The target is the ferredoxin subunit of a non-heme iron oxygenase from Acidobacteriota.

Target sequence: MGRLIKVANKSDLESGNGLCIEVDGRAIAVFNVNGEYFALDNTCIHRGGPLGEGFVDTVNCTVQCPWHGWIYSLQTGEATFNPGSKVEKFAVLVEGEDIKVEFD

Starting binder sequence: MSEKIKEKVIDIVMKIRSREDYDRIMIELKAKAEGDPEMKEILEKVRFYAIFGLIKVAAGVSEEEIRRELEEYVDEIEKEFQ

Here is the predicted structure of the unmutated complex.
């Protein structure tokens, strides 16, 4: 079991939105899709665009990088049209109003 | 992407003028794509290009200009996928 780090309050992250935070020198993107939370490495594989600022698709559970349009599954971190490319996914735990991300 | 699929993708993206339009159209496309590889390709391409249209709508660009710019953008990006 890894460390749990609080990254946001539920009130700060509405459905259909993402945010970016720094944890231990790493940029992490956290997303809310209809009350379910996901966390990915913030750095798009293509050219480093900020996924936490991307377009969240609550129907398909994906995020689209705002720079060049690469789309990632929030459930797996995989690029949806470039199989085999993925960003790191982190486990998310919600405790009360706290959104926490698990790190090792 | 074939010219036939490209025209369908552009037609659908032009209907997406808000977040609500996007959500509704994605639900419709997902239902049609089950067991249909052509519709799955259309869904993936519409998902990719929808944000282009949404940005232009928010900027107040006319529908005719958006369509022309979208056609050019699709042509440019699809060369990168070849």
């Amino acid at each position: 079991m890894g460390r749990l780090i609080k990254v946001a309050n539920k009130s700060d992250l509405e459905s259909g939105n993402g945010l970016c935070i720094e944890v231990d020198g790493r940029a992490i993107a956290v997303f809310n899709v209809n009350g379910e939370y996901f966390a990915l490495d913030n750095t798009c594989i293509h050219r480093g665009g900020p996924l936490g600022e991307g377009f969240v698709d609550t129907v398909n559970c994906t995020v689209q990088c705002p720079w060049h349009g690469w789309i990632y599954s929030l459930q797996t971190g995989e690029a949806t049209f470039n199989p085999g490319s993925k960003v790191e996914k982190f486990a998310v735990l919600v405790e009360g109003e706290d959104i926490k991300v698990e790190f090792d | 992407m074939s010219e036939k699929i490209k025209e369908k993708v552009i037609d659908i993206v032009m209907k997406i003028r808000s977040r609500e339009d996007y959500d509704r159209i994605m639900i419709e496309l997902k239902a049609k794509a089950e067991g249909d590889p052509e519709m799955k390709e259309i869904l993936e391409k519409v998902r990719f290009y929808a944000i282009f249209g949404l940005i232009k709508v928010a900027a107040g660009v006319s529908e005719e200009e958006i369509r022309r710019e979208l056609e050019e953008y699709v042509d440019e990006i699809e060369k990168e996928f070849q």

Every structure and binding outcome here is a computed prediction, untested by experiment.

The first design carried R19G, in the binder's second helix. The starting binder, as incumbent, had no reliably predicted position on the target, so Arg19 had no known partner. The edit was predicted to impair binding, and the placement remained uncertain. Glycine has no side chain and tends to loosen a helix, which may have been the cost.

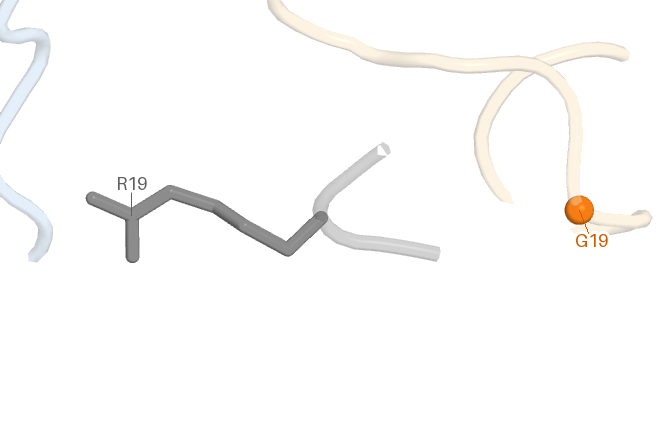
R19G, with the old binder laid onto the new pose and no target residue near enough to draw; close-ups show the old side chain in gray, the new one in orange and target residues in blue. Only one of the repeated predictions is pictured each time, with dashes for its possible hydrogen bonds; a bond that most other predictions lack is treated as absent in the text.

Y22M/I51Y exchanged an aromatic ring for a flexible chain in the second helix and put a ring into the third. Neither Tyr22 nor Ile51 had established contacts. This design ranked lower than the incumbent and could not be placed with confidence. Because the edits came together, neither can be blamed alone.

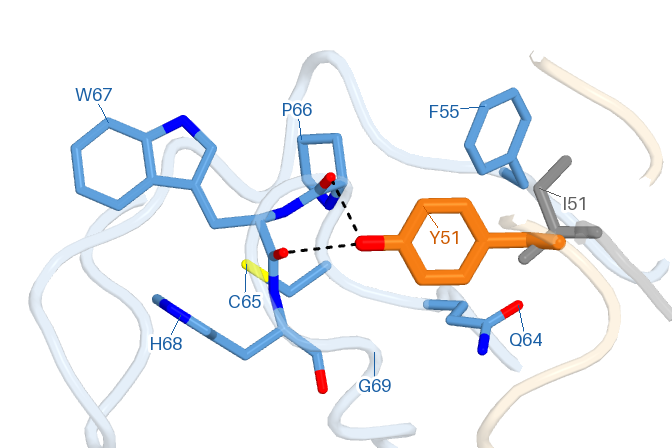
I51Y, with target residues including Phe55, Gln64, Trp67 and His68.

M26W replaced Met26, a second-helix residue whose partners were also unknown, with the largest aromatic side chain. Predicted binding weakened. Tryptophan can bury a broad surface when a pocket is available, but no dependable interface appeared, and there were no contacts to explain the loss.

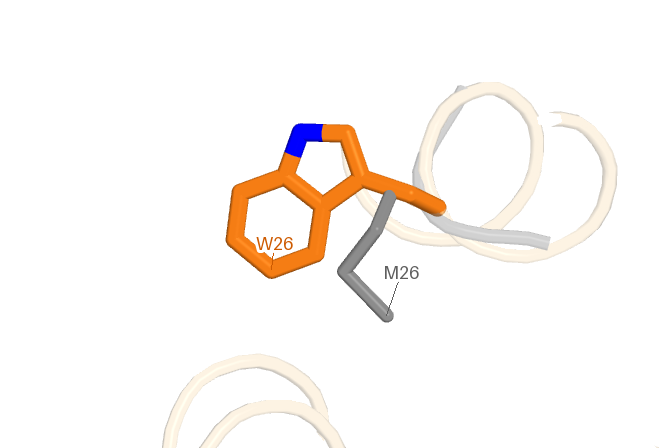
M26W, with the old binder laid onto the new pose and no target residue within drawing range.

In the third helix, R47F traded the positive charge of Arg47, which had no assignable contact, for a nonpolar ring. The design ranked lower. Its position on the target stayed unresolved, so the added hydrophobic surface had brought no visible benefit.

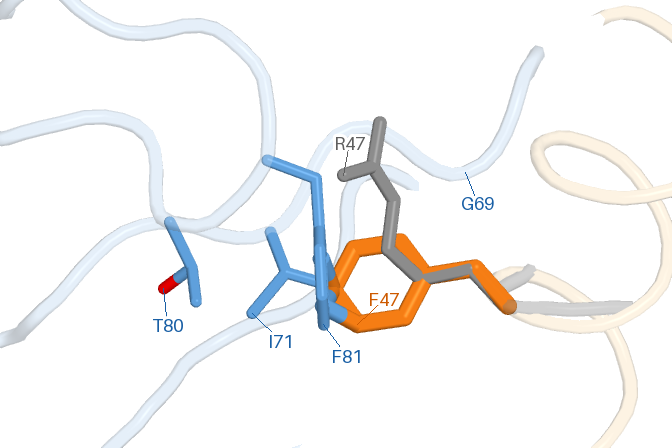
R47F near target Gly69, Ile71, Thr80 and Phe81, with the old binder laid onto the new pose.

R19Q/R47L removed two arginines, neither with a known partner, leaving a neutral amide at position 19 and a branched hydrocarbon at 47. Together the edits were predicted to impair binding. The model again settled on no arrangement, and the effects of the two changes could not be separated.

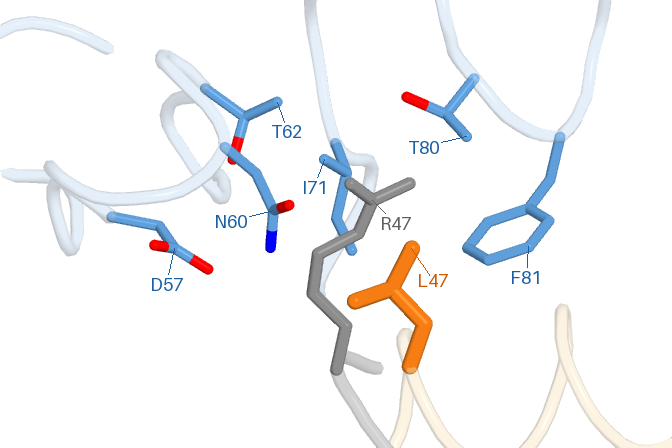
R47L, with target residues including Asp57, Thr62 and Ile71.

F48N put a small polar side chain in place of Phe48, a third-helix ring whose contacts could not be read in the incumbent. It ranked below the starting binder, with no trustworthy pose. Asparagine offers little nonpolar surface and suits helices poorly, and either property could have mattered.

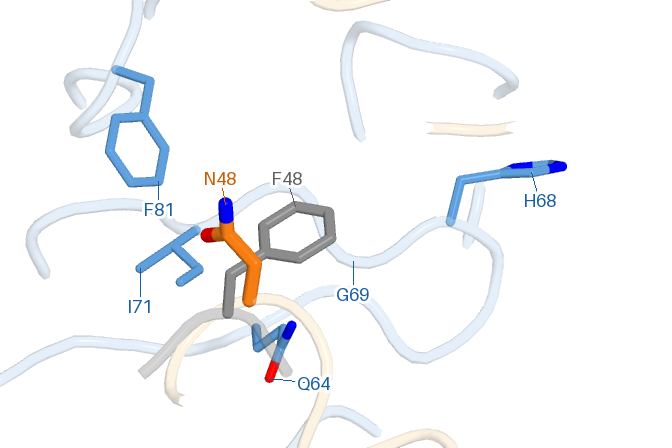
F48N, with target Gln64, His68, Gly69, Ile71 and Phe81.

R47I gave position 47 a compact, branched hydrocarbon in place of the arginine, whose contacts were still undefined. The ranking was essentially unchanged, and the starting binder remained the incumbent. No clear interface formed. The arginine's charge was apparently dispensable here, though nothing showed why isoleucine was tolerated better than phenylalanine.

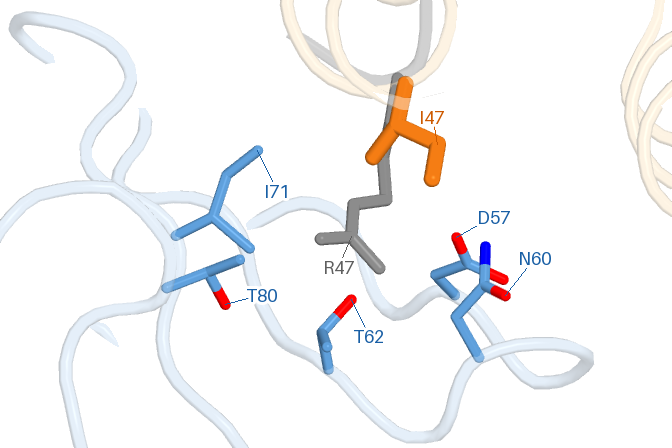
R47I, with target residues including Asp57, Asn60, Thr62 and Ile71.

Y22A/R47T shortened two large side chains, Tyr22 and Arg47, neither yet tied to any target residue. The prediction was for poorer binding, again without a settled position. Both edits reduced the surface available for contact, but the result did not show which one was responsible.

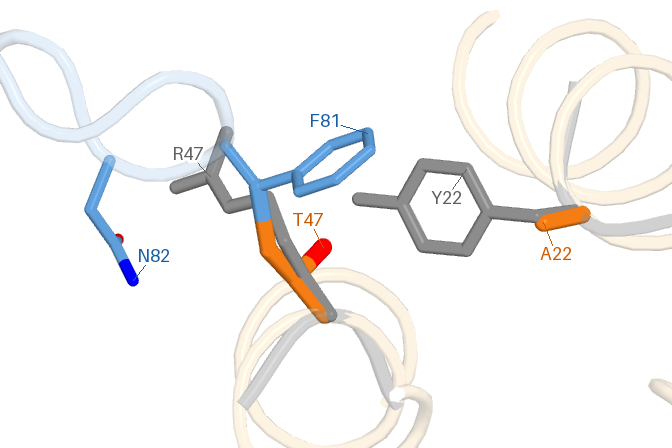
R47T from Y22A/R47T, with target Phe81 and Asn82 and the old binder laid onto the new pose.

Y22V/I51M placed a small branched residue at 22 and a flexible nonpolar one at 51, where the tyrosine and isoleucine had no defined partners. The incumbent ranked higher than this design, whose docking stayed uncertain. Each design lacking Tyr22 had now lost ground, but always with a second edit that could have been the cause.

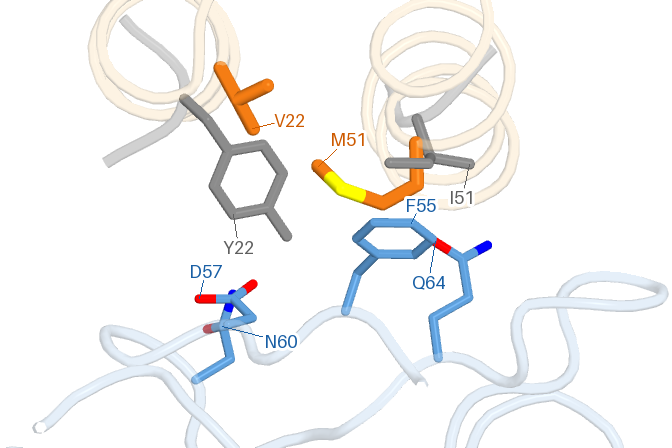
I51M from Y22V/I51M, with target Phe55, Asp57, Asn60 and Gln64.

R19V/F48L substituted smaller aliphatic side chains for Arg19 and Phe48, whose contacts were likewise unknown. A lower ranking followed, and the binder still had no reliable placement. Valine is a poor helix former and leucine lacks a flat aromatic face, so either edit offered a plausible explanation.

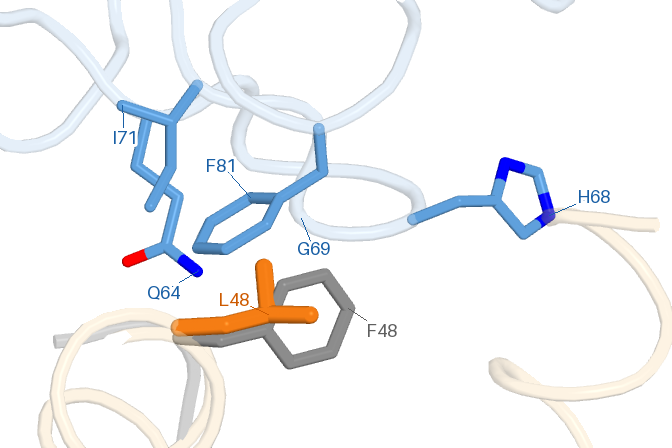
F48L, with target residues including Gln64, Gly69, Ile71 and Phe81.

R19K/I51T kept the positive charge at 19 and substituted a small hydroxyl-bearing residue at 51. Neither Arg19 nor Ile51 had a known partner. The pair was predicted to improve binding, and this design became the incumbent, now with a credible position on the target. Lys19 and Thr51 both rested against the target's Phe55, and Thr51 formed a hydrogen bond with the target's Gln64. Threonine is branched like isoleucine but combines a methyl group with a hydroxyl, which probably suited a spot between an aromatic ring and an amide. Lysine can lay its hydrocarbon stem along such a ring. The gain belonged to the pair, since neither edit was made alone.

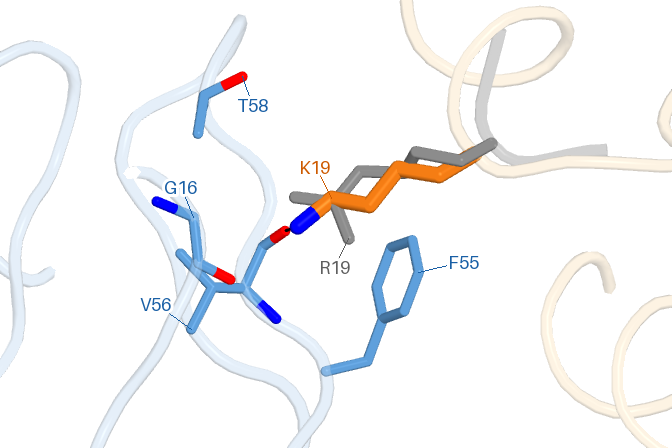
R19K, with target Gly16, Phe55, Val56 and Thr58.

T51L replaced the threonine that touched target Phe55 and hydrogen-bonded to target Gln64. The design ranked lower, and the binder's placement became uncertain again. Leucine is larger and has no side-chain group that can form a hydrogen bond. The likely lesson was that position 51 needed to be small, polar or both, which also fitted the earlier designs with tyrosine and methionine there.

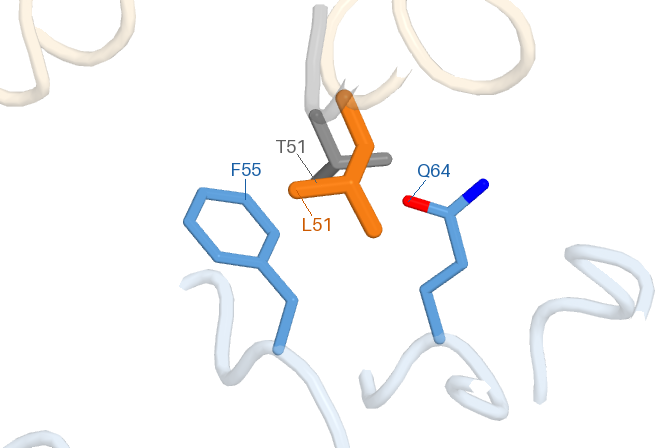
T51L, with target Phe55 and Gln64.

D23N removed the negative charge from Asp23, which lay in the second helix against the target's loop residue Val59. Predicted binding improved, making this the incumbent, with Lys19, Asn23 and Thr51 carried forward. Asn23 touched the same valine, so the contacts alone did not explain the gain. A neutral amide may be easier than a carboxylate to shield from water beside a nonpolar side chain, and it would avoid any repulsion from the target's nearby Asp57.

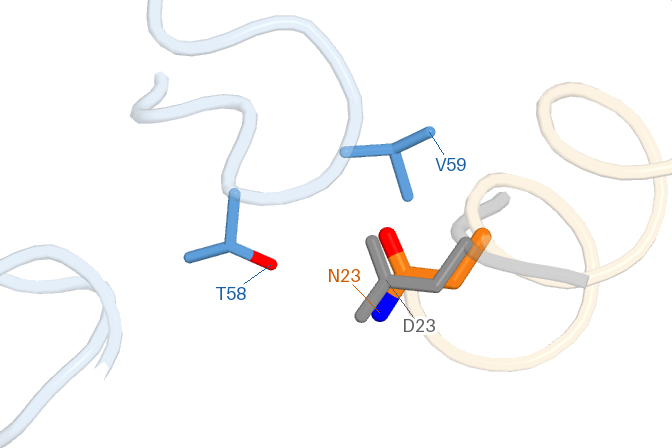
D23N, with target Thr58 and Val59.

F48E introduced an acid in place of the binder's Phe48, which lay against target Gly69, Ile71 and Phe81 while its backbone hydrogen-bonded to target Gln64. The design ranked far lower, and the model could no longer place it reliably. Glycine leaves open space on a surface, which a flat ring can cover while leaning on neighbouring hydrophobic residues. Glutamate probably lost that fit and brought a charge into a largely nonpolar patch.

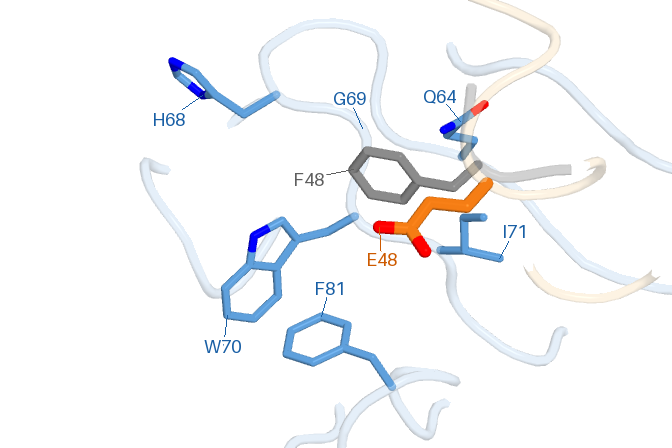
F48E, with target residues including Gln64, Gly69, Ile71 and Phe81.

F48M/F81M turned two binder phenylalanines into methionines. Phe48 covered the same target patch, and the binder's own Phe81, in its fourth helix, touched the target residue that happens also to be Phe81. These edits were predicted to impair binding severely, and no well-defined complex remained. Methionine is nonpolar but lacks a rigid, flat face, so ring shape may have mattered, although the loss could have come from either position.

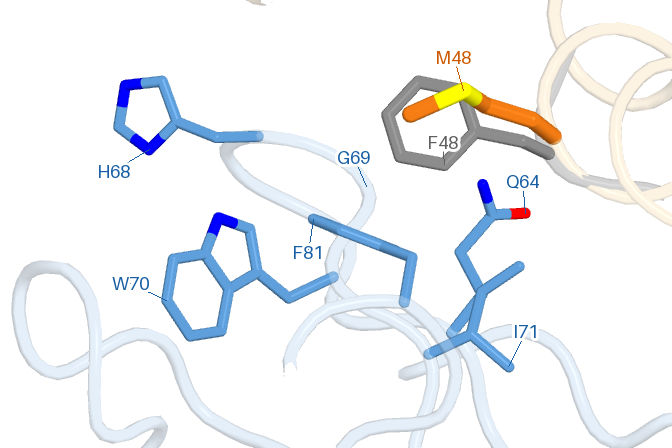
F48M, with target residues including Gly69, Trp70, Ile71 and Phe81.

E44W put a bulky ring at Glu44, a third-helix residue with no consistent contact with the target. The ranking fell sharply, and the predicted placement became unreliable. No direct interaction of the glutamate could account for this. Tryptophan might have crowded the edge of the interface, or the acid might have been supporting the binder's own structure.

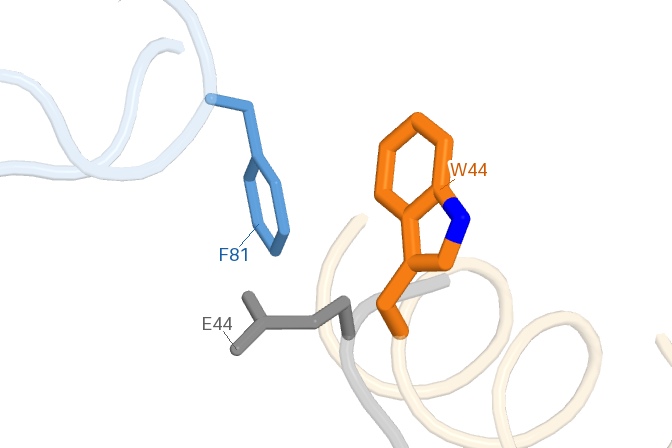
E44W, with target Phe81.

E44R reversed the charge of the same glutamate, which held no lasting partner on the target. Binding was predicted to be much weaker, and the pose was again in doubt. Two chemically different replacements had now had the same effect. Both were larger than glutamate and both removed its negative charge, so crowding and lost charge each remained possible. A residue can evidently matter to the prediction without steadily touching the target.

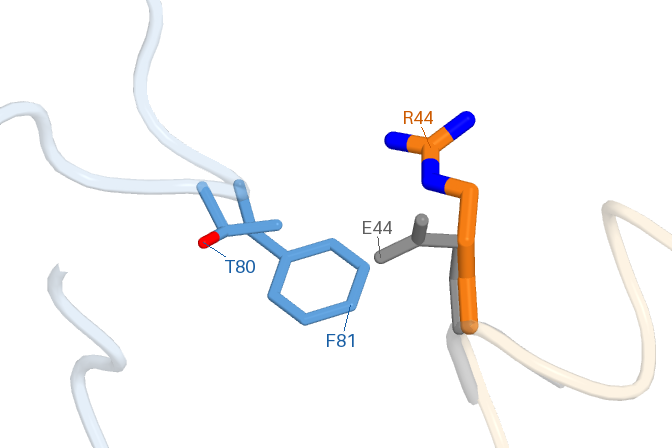
E44R, with target Thr80 and Phe81.

F48W/Y73L enlarged the ring that sat over target Gly69, Ile71 and Phe81, and shrank Tyr73, a fourth-helix residue with no regular target contact. This design ranked far below the incumbent and lacked a dependable pose. Tryptophan may have been too large for the patch, or losing Tyr73 may have disturbed the binder's fold. Every design that replaced Phe48 had fared worse, consistent with a close fit for phenylalanine, although only the asparagine and glutamate edits had been made alone.

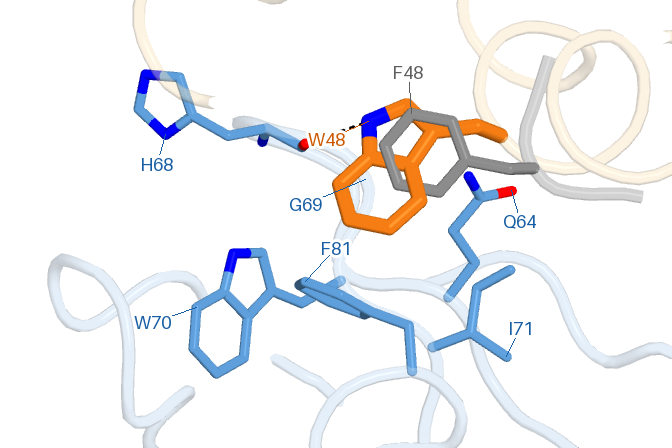
F48W, with target residues including His68, Gly69, Ile71 and Phe81.

R47Q placed a shorter, neutral amide at Arg47, which in the incumbent leaned on target Ile71. The design ranked far higher and became the incumbent. Gln47 kept the contact with Ile71 and added hydrogen bonds to target Asp57 and Thr62. Glutamine seems to have had the right reach, with a stem to meet the isoleucine and a tip able to both donate and accept hydrogen bonds. Phenylalanine, leucine and isoleucine lack such a tip, and threonine is shorter. Those residues had been tried in the starting binder, however, some with a second edit, so the comparison was only suggestive.

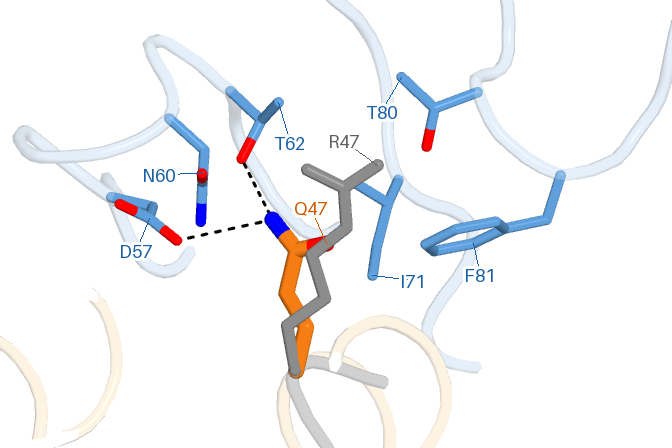
R47Q, with target residues including Asp57, Thr62 and Ile71.

The best design overall carried R19K/D23N/R47Q/I51T. It ranked far higher than the starting binder and had a confidently predicted interface.

Final binder sequence: MSEKIKEKVIDIVMKIRSKEDYNRIMIELKAKAEGDPEMKEILEKVQFYATFGLIKVAAGVSEEEIRRELEEYVDEIEKEFQ

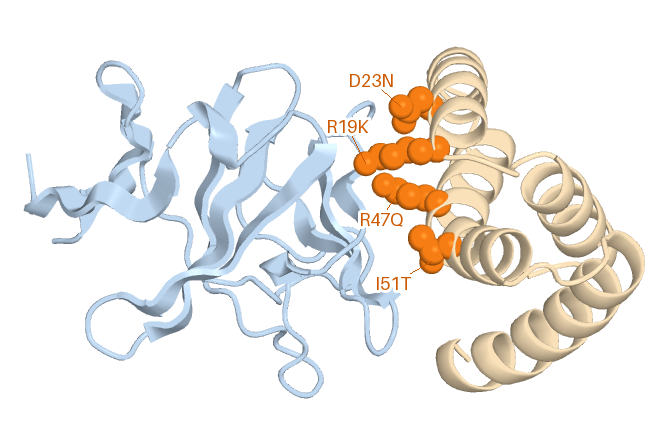
The whole final complex, with the target in pale blue, the binder in pale orange and the side chains that differ from the start as orange spheres.

The predictions favor a binder that lays its second and third helices across the target's strands around Phe55, Asp57, Thr62, Gln64, Gly69 and Ile71, and against the loop at Val59. On the third helix, they favor phenylalanine at 48 to cover target Gly69 and Ile71, with its backbone bonded to Gln64. Flanking it, they favor polar side chains that also offer some nonpolar surface: glutamine at 47 for target Asp57, Thr62 and Ile71, and threonine at 51 for target Gln64 and Phe55. The binder's Leu54 also met Phe55, though it was never varied.

On the second helix, the modelled interface used Lys19 to touch target Phe55 and hydrogen-bond to the backbone of Gly16 and Val56. The binder's Tyr22 lay against Phe55 and Asp57 and hydrogen-bonded to the latter. Target Val59 was surrounded by the binder's Asn23, Met26 and Ile27, with Lys30 bonded to its backbone. Here the predictions favor a neutral amide over an acid at 23, and methionine over tryptophan at 26, the latter tested only in the starting binder.

The predictions argue against replacing the binder's Phe48, putting a larger nonpolar residue at 51, or exchanging Glu44 for a bulky or positive side chain. No design that added an aromatic ring ranked higher. What they favor is keeping the existing hydrophobic contacts and bordering them with modestly sized polar residues that can reach the target's hydrogen-bonding groups.